The target is a bacterial toxin of the BrnT family, and the binder is a nanobody.

Target sequence: MNFEWNELKDQRNYKKHGIFFAEAATALFDPHAIQIPDHDSDSSEERFIALGYSIKSRLLIVVYTIRTYVGKEEVYRIISARKATKTEQKQYEK

Starting nanobody: DVQLVESGGGLVQAGGSLGLSCAASGTIFDLNAMGWYRQAPGKQREMVATSFLSTAKAYADSAKGRFTISRDNAKNTVYLQMNSLKPEDTAVYYCNYLDFDPDPYSEQYWGQGTQVTVSS

In silico complex, binder last:
């Protein structure tokens, strides 16, 4: 699985939420992760939201996009990440 | 504590290749990420490539197709093979170690950096 992200956004996300994008990416490996599209985006690039446990055993909300290049495998671009709220945790546990 | 020892920097002509390595020692946590960042004069530090989990990798847009990160877990060593180098790749390259220890502190460590200079 291949990932990418903007370094400045990674630094800002860590300062704001305490989560590095490298950890956030690990939440996409959770086999029980819930994934939904983000239809509120005004860009031409569709965004997705994953609710899953990271390797550090923290339940995260991860916003990402998927980029597919001609003749190449998919790349997951991490946009933002934060801890799940109590309401989101209940959704995951159902 | 983790200590990082970088090697492999130097001067190379545009279009050339250079390999970097970074060995981690000390108190190594099994679940970690190791990678390469760079900082050119007057610019902010940027991620170049990160290896985490046994098979997961992240690359900056500027590195894709030219740079390859690899890892020898037995040696706690990460490598960056840089091909098709351009003058804009000139920077100090820093090794980074980030542990995924679920205890309350995630620790991040940096090497002292190695200079890569790409001449026209």
């Amino acid at each position: 699985m291949n990932f990418e992200w903007n370094e400045l956004k990674d630094q800002r996300n860590y300062k704001k939420h305490g989560i590095f994008f490298a950890e956030a990416a690990t939440a996409l490996f959770d086999p029980h992760a819930i994934q939904i599209p983000d239809h509120d985006s005004d860009s031409s690039e569709e965004r997705f939201i994953a609710l899953g446990y990271s390797i550090k055993s923290r339940l995260l909300i991860v916003v990402y996009t998927i980029r597919t290049y001609v003749g190449k495998e998919e790349v997951y671009r991490i946009i933002s990440a934060r801890k799940a709220t109590k309401t989101e945790q209940k959704q995951y546990e159902k | 504590d983790v200590q990082l020892v970088e090697s492999g920097g130097g001067l190379v002509q545009a279009g050339g290749s250079l390999g970097l390595s970074c060995a981690a020692s000390g108190t190594i946590f099994d679940l970690n990420a190791m990678g390469w960042y760079r900082q050119a004069p007057g610019k902010q530090r940027e991620m170049v490539a990160t290896s985490f989990l046994s098979t997961a990798k992240a690359y900056a847009d500027s590195a894709k197709g030219r740079f390859t990160i690899s890892r020898d877990n037995a040696k706690n060593t990460v490598y960056l093979q840089m091909n098709s180098l351009k003058p804009e790749d000139t920077a100090v390259y820093y090794c980074n170690y980030l542990d995924f220890d679920p205890d309350p502190y995630s620790e991040q460590y940096w090497g002292q950096g190695t200079q890569v200079t790409v001449s026209s």

The site spans the target's N-terminal strand, including F3 and W5, a helical surface running through A22, T26 and F29, and loop residues F20, I55 and K56. Numbering is sequential along each chain, not by an antibody scheme. All structures and binding outcomes here are computed, and none is measured. Each trial makes substitutions in the nanobody and is compared with the baseline, the best design so far.

## Trial 1: position 57

In CDR2, K57 forms a backbone hydrogen bond with the target's F3. With K to N at position 57, does the nanobody hold the target more or less tightly than the baseline does?

Prediction: More tightly, and N57 is carried forward. The backbone bond remains, so the contacts do not explain the gain.

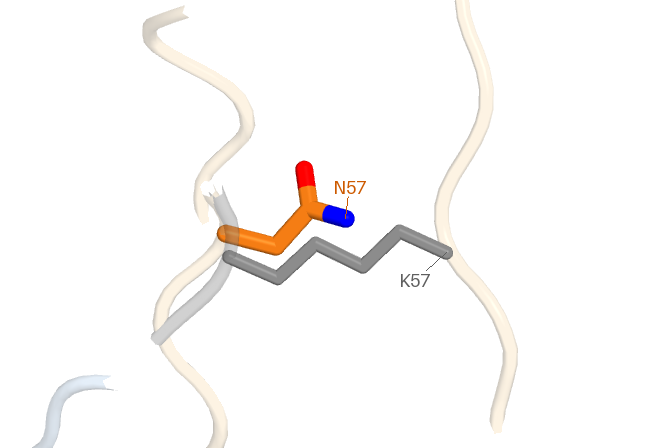
K to N at position 57, old side chain gray and new orange, with no target residue (blue in other close-ups) near enough to draw. The close-ups each come from a single predicted structure, whose polar contacts are dashed; the discussion ignores those that don't recur across predictions.

## Trial 2: position 53

L53, also in CDR2, rests against the target's F29. Is L to I at position 53 tolerated without loss of affinity?

Prediction: No, affinity falls. The variant has no reliable pose. Isoleucine is similarly hydrophobic but branches nearer the backbone, so shape may matter here.

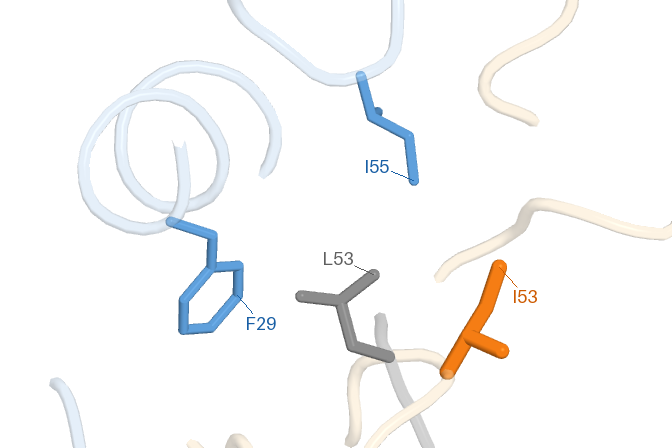
L to I at position 53, beside target F29 and I55.

## Trial 3: positions 30 and 52

D30 in CDR1 makes no lasting contact, while F52 in CDR2 lies against the target's F3, A25 and T26. Do D to S at position 30 and F to I at position 52 give a poorer binder?

Prediction: No, a far better one, and both enter the baseline. S30 also lacks a lasting contact, while I52 meets the target's W5. The smaller side chain may fit more easily, though neither substitution can be credited alone.

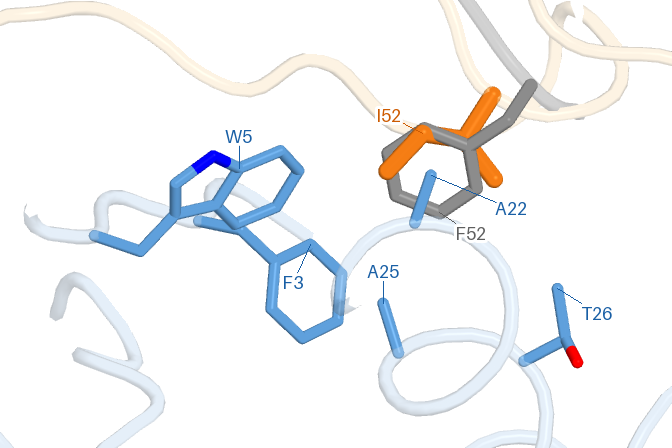
F to I at position 52, among target F3, W5, A22, A25 and T26.

## Trial 4: positions 53 and 101

L53 now touches the target's T26, F29 and I55, and D101 in CDR3 grazes its K56. Are L to E at position 53 and D to E at position 101 an improvement or a regression?

Prediction: A large regression. E53 keeps only I55, and E101 still grazes K56. Putting a charge on a mostly nonpolar patch is the likelier cause.

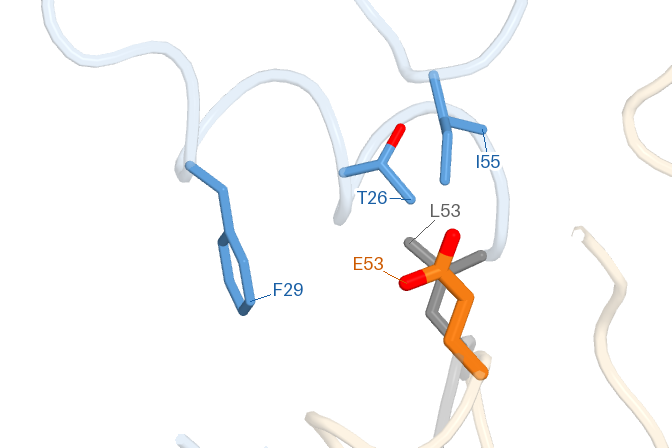
L to E at position 53, near target T26, F29 and I55.

## Trial 5: positions 59 and 98

Y59 in CDR2 bonds backbone to backbone with the target's F3, and L98 in CDR3 leans on its F20. Do Y to N at position 59 and L to Y at position 98 help or hurt binding?

Prediction: They hurt greatly, and no dependable pose emerges. Removing one ring may loosen CDR2, or adding another may crowd F20.

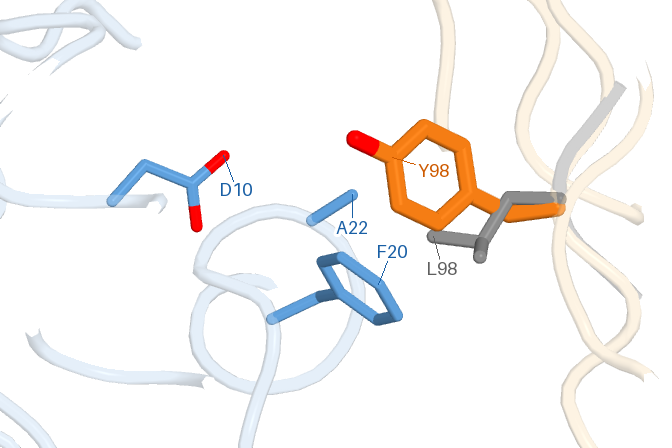
L to Y at position 98, overlaid on the earlier pose near target D10, F20 and A22.

## Trial 6: positions 59 and 100

Y59 pairs with the target's F3, while F100 in CDR3 covers its A22, E23, T26, I55 and K56. Does affinity survive Y to H at position 59 and F to Q at position 100?

Prediction: No, much is lost. The pose is uncertain, but polar glutamine plausibly cannot replace the ring's broad nonpolar contact. H59 may contribute too.

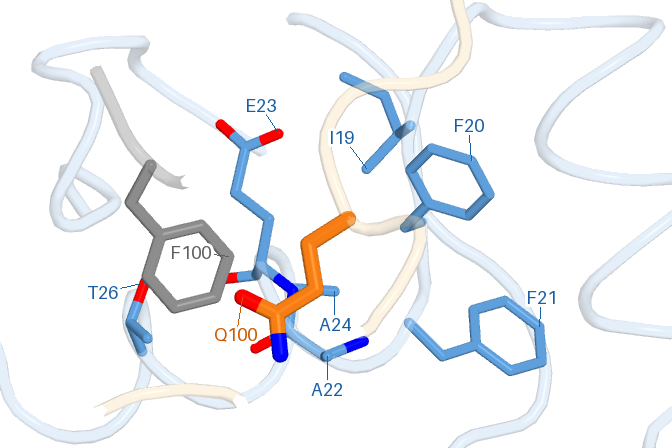
F to Q at position 100, overlaid on the earlier pose near target F20, A22, E23 and T26.

## Trial 7: positions 58 and 101

A58 in CDR2 nestles against the target's F3 and W5, and D101 brushes its K56. Do A to T at position 58 and D to N at position 101 make a poorer binder?

Prediction: Yes, far poorer. Both keep the same contacts, leaving the cause unclear. Threonine may be too bulky beside the two rings.

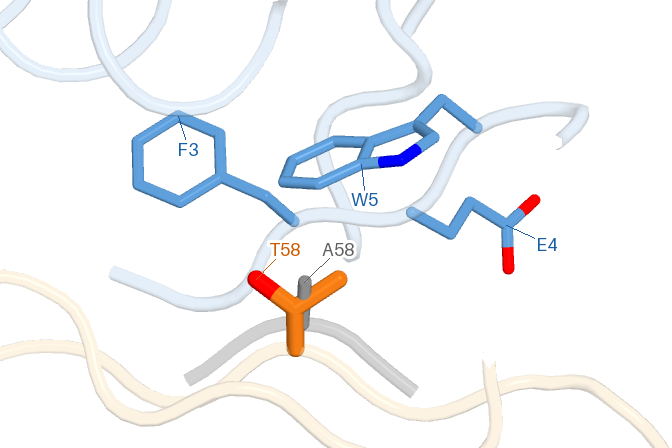
A to T at position 58, beside target F3, E4 and W5.

## Trial 8: positions 52 and 57

I52 touches the target's W5, and N57 bonds to its F3 backbone. Are I to F at position 52 and N to K at position 57 a step forward or back?

Prediction: A long step back, without a trustworthy pose. Both starting residues return while S30 stays, suggesting that S30 alone does not account for the earlier gains.

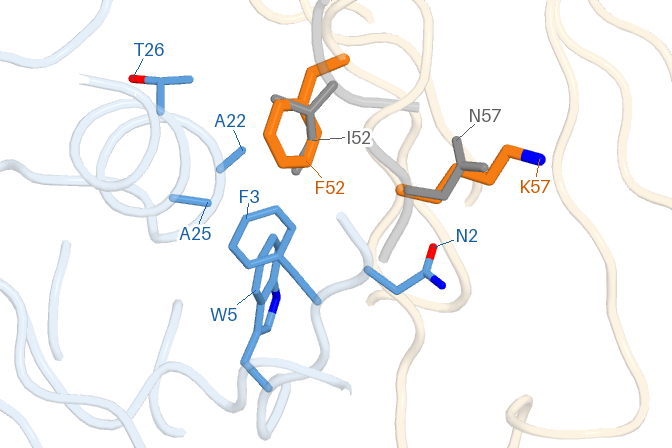
I to F at position 52 and N to K at position 57, near target N2, F3, W5 and T26.

## Trial 9: positions 52 and 102

I52 sits against the target's W5, and P102 in CDR3 skims its K56. Does the variant with I to Q at position 52 and P to Q at position 102 bind better or worse than the baseline?

Prediction: Far worse, and the pose is unresolved. An amide may suit the nonpolar surroundings of W5 poorly, and losing proline could loosen CDR3.

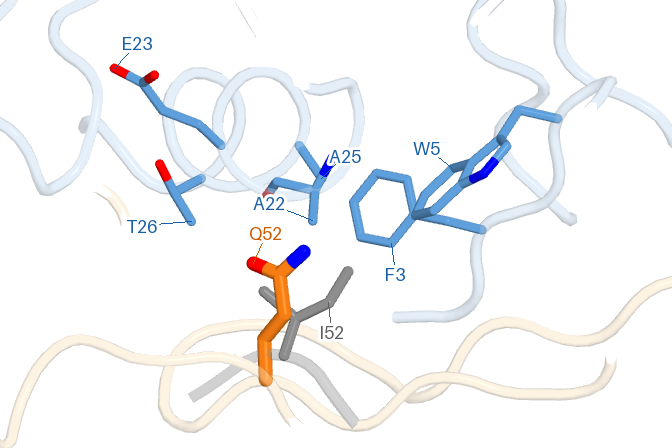
I to Q at position 52, overlaid on the earlier pose near target F3, W5, A22 and T26.

## Trial 10: positions 100 and 107

F100 spans the target's A22, E23, T26, I55 and K56. E107 in CDR3 touches its F20, hydrogen-bonds to Y14 and forms a salt bridge with K56. Are F to L at position 100 and E to D at position 107 tolerated?

Prediction: Yes, with affinity about unchanged, so the baseline stays. L100 retains E23, I55 and K56, while D107 holds no steady contact. Leucine may supply enough nonpolar surface, and E107's bonds appear dispensable in this pairing.

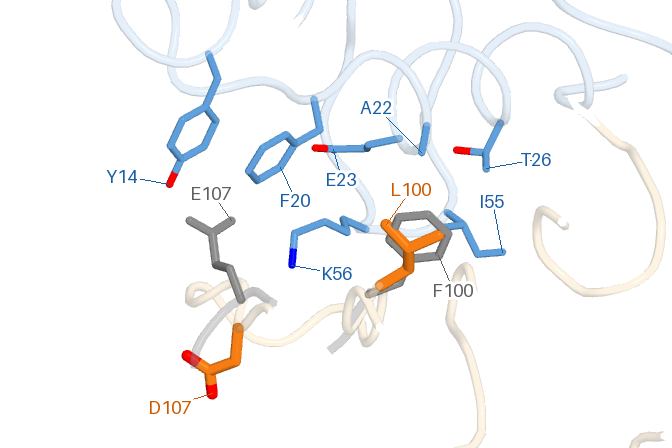
F to L at position 100 and E to D at position 107, near target Y14, F20, E23, I55 and K56.

## Trial 11: positions 31 and 101

L31 in CDR1 contacts the target's I55, and D101 lies at the edge of its K56. Do L to R at position 31 and D to N at position 101 yield a poorer binder?

Prediction: No, a much better one, and both are carried forward. R31 and N101 keep those contacts. Elsewhere, the nanobody's A56 leaves F29, and its framework Y37 leaves E7 to hydrogen-bond with the target's D10 and Q11. A subtle repositioning may explain the gain, which belongs to the pair.

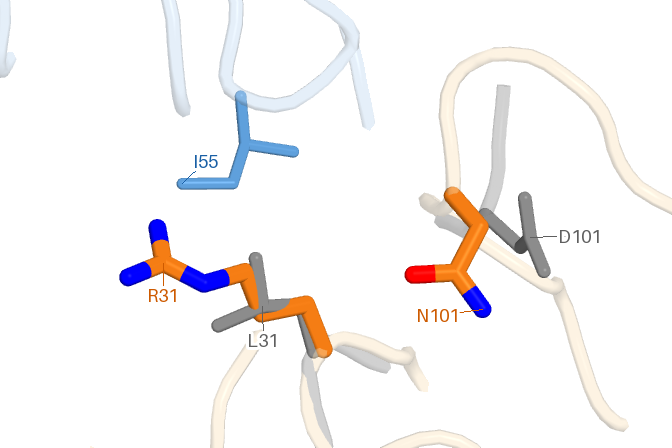
L to R at position 31 and D to N at position 101, with target I55.

## Trial 12: positions 98 and 102

L98 abuts the target's F20, and P102 just reaches its K56. Do L to F at position 98 and P to I at position 102 mark an improvement or a regression?

Prediction: A steep regression. Both contacts persist and R31 gains a hydrogen bond to the target's I55 backbone, but Y37 loses D10 and Q11. A bulkier ring or an altered loop may shift the binder.

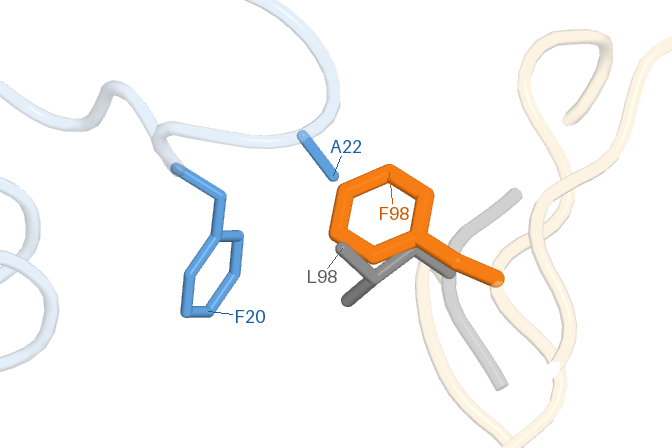
L to F at position 98, beside target F20 and A22.

## Trial 13: positions 100 and 107

F100 meets the target's A22, E23, I55 and K56, while E107 bonds to its Y14 and K56. Do F to N at position 100 and E to Q at position 107 strengthen or weaken binding?

Prediction: They weaken it sharply. N100 touches only I55, Q107 hydrogen-bonds only to K56, and Y37's hydrogen bonds disappear. Since trial 10 tolerates losing E107's contacts, polarity at position 100 is the stronger suspect.

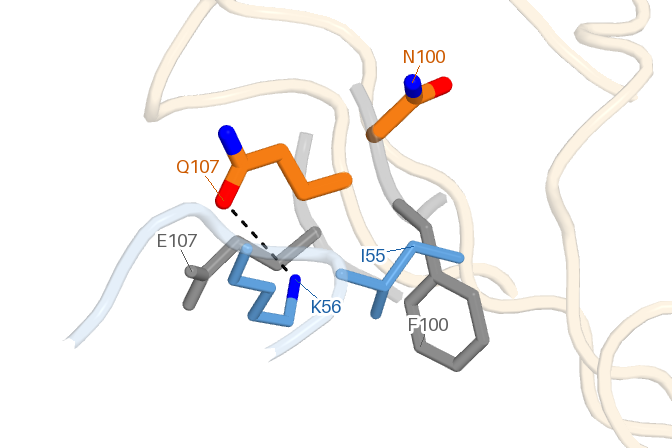
F to N at position 100 and E to Q at position 107, with the old binder overlaid on the new pose near target I55 and K56.

## Trial 14: position 55

The nanobody's T55, in CDR2, only brushes the target's F29. Is T to I at position 55 tolerated?

Prediction: Yes, affinity is about equal, and the baseline keeps threonine. Isoleucine makes fuller contact with F29, perhaps too peripheral to matter.

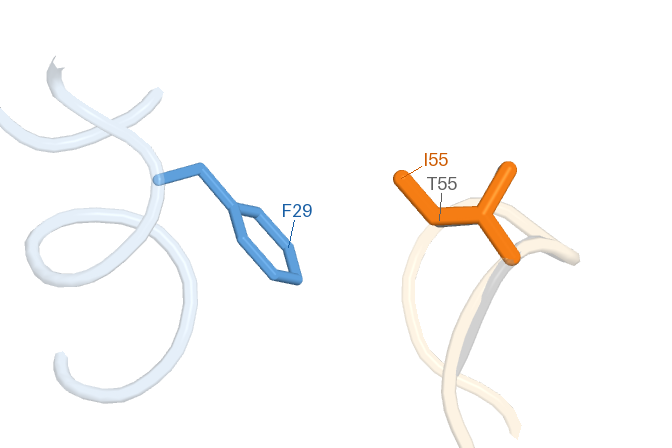
T to I at position 55, beside target F29.

## Trial 15: positions 57 and 98

N57 pairs with the target's F3 backbone, and L98 touches its F20. Is the variant with N to S at position 57 and L to F at position 98 a poorer binder?

Prediction: Yes, much poorer. S57 keeps the backbone bond and F98 adds the target's A22, yet Y37 lets go of D10 and Q11. The larger ring may act as a wedge.

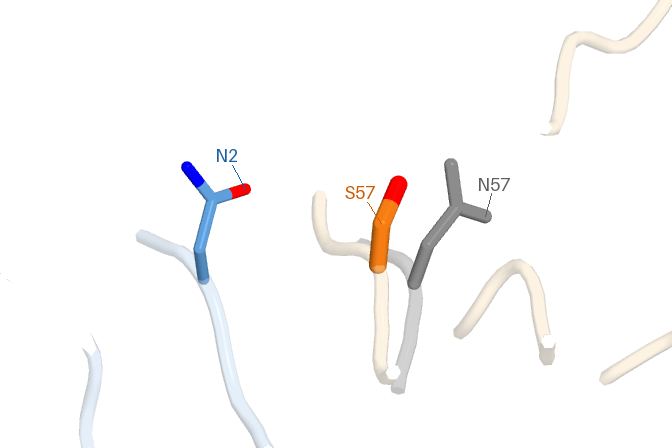
N to S at position 57, near target N2.

## Trial 16: positions 53 and 59

L53 lies across the target's T26, F29 and I55, and Y59 makes backbone bonds with its F3 and W5. Are L to F at position 53 and Y to S at position 59 an advance or a setback?

Prediction: A major setback. F53 keeps only I55, S59 bonds only to F3, and Y37 slips back to the target's E7. Poor fit at either position could be responsible.

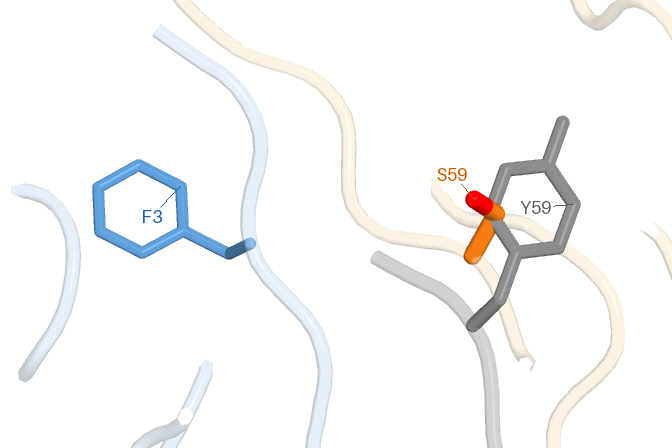
Y to S at position 59, near target F3.

## Trial 17: positions 59 and 98

Y59 holds the target's backbone at F3 and W5, and L98 meets its F20. After Y to N at position 59 and L to F at position 98, does the nanobody bind better or worse than the baseline?

Prediction: Far worse. F98 contacts F20 and A22, but N59 loses the W5 bond and Y37 loses D10 and Q11. Tyrosine may help position the backbone for pairing, although F98 clouds that inference.

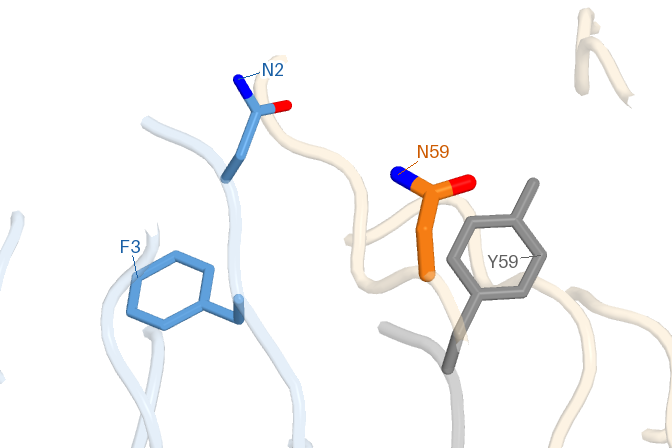
Y to N at position 59, near target N2 and F3.

## Trial 18: positions 98 and 104

L98 rests on the target's F20, and P104 in CDR3 grazes its K56. Is affinity preserved with L to F at position 98 and P to M at position 104?

Prediction: No, it drops steeply. F98 stays on F20 and M104 gains a backbone hydrogen bond to K56, but Y37 again loses its bonds. F98 recurs in these losses, which implicates it without isolating it.

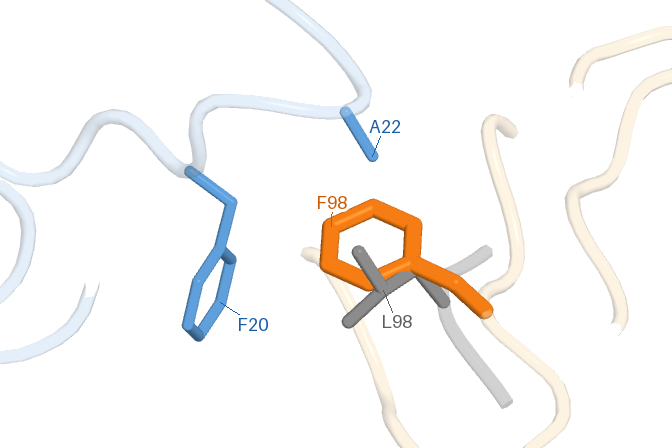
L to F at position 98, next to target F20 and A22.

## Trial 19: positions 50 and 57

T50 in CDR2 touches the target's W5, and N57 bonds to its F3 backbone. Do T to Y at position 50 and N to A at position 57 give a poorer binder?

Prediction: No, an equivalent one, and the baseline stands. A57 keeps the backbone bond, and Y50 contacts W5 while I52 leaves it. Tyrosine may be taking over some of that packing.

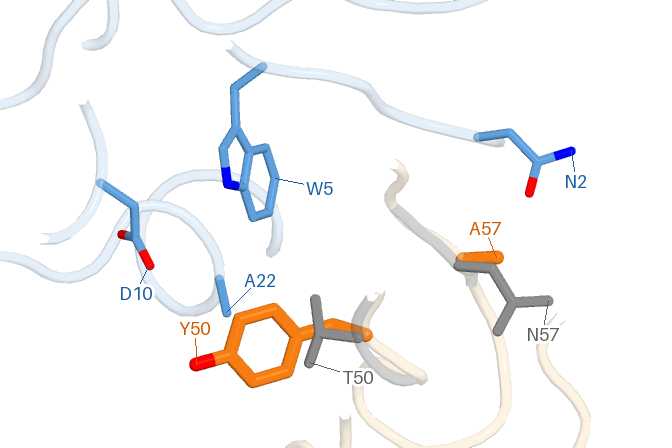
T to Y at position 50 and N to A at position 57, near target N2, W5, D10 and A22.

## What the target wants

The best design comes from trial 11 and carries S30, R31, I52, N57 and N101. It is predicted to bind far better than the start, with a confidently modelled interface.

Final nanobody: DVQLVESGGGLVQAGGSLGLSCAASGTIFSRNAMGWYRQAPGKQREMVATSILSTANAYADSAKGRFTISRDNAKNTVYLQMNSLKPEDTAVYYCNYLDFNPDPYSEQYWGQGTQVTVSS

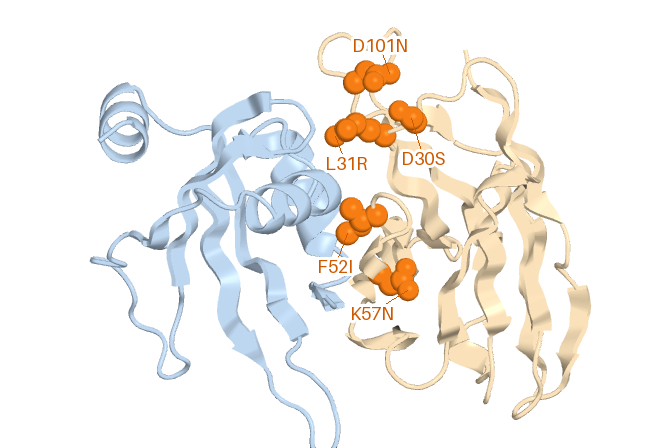
The final complex, target pale blue and nanobody pale orange, with side chains that differ from the start as orange spheres.

The predictions favor a CDR2 that pairs with the target's N-terminal strand through the backbones of positions 57 and 59. Position 57 appears flexible in its side chain, whereas every variant lacking Y59 fares poorly. Nearby, they favor a small A58 against the target's F3 and W5, an aliphatic I52 against W5 and A22, and leucine at position 53 against T26, F29 and I55.

In CDR3, they favor L98 on the target's F20 and a hydrophobic F or L at position 100. R31 and N101 are favored together, accompanied by hydrogen bonds from framework Y37 to the target's D10 and Q11.

The predictions discourage isoleucine at position 53. With less certainty, because the substitutions come in pairs, they also discourage polar residues at 52, 53 and 100, aromatic rings at 53 and 98, extra bulk at 58, and replacing the prolines at 102 and 104. Added contacts alone do not ensure better predicted binding, especially when Y37's hydrogen bonds are lost along the way.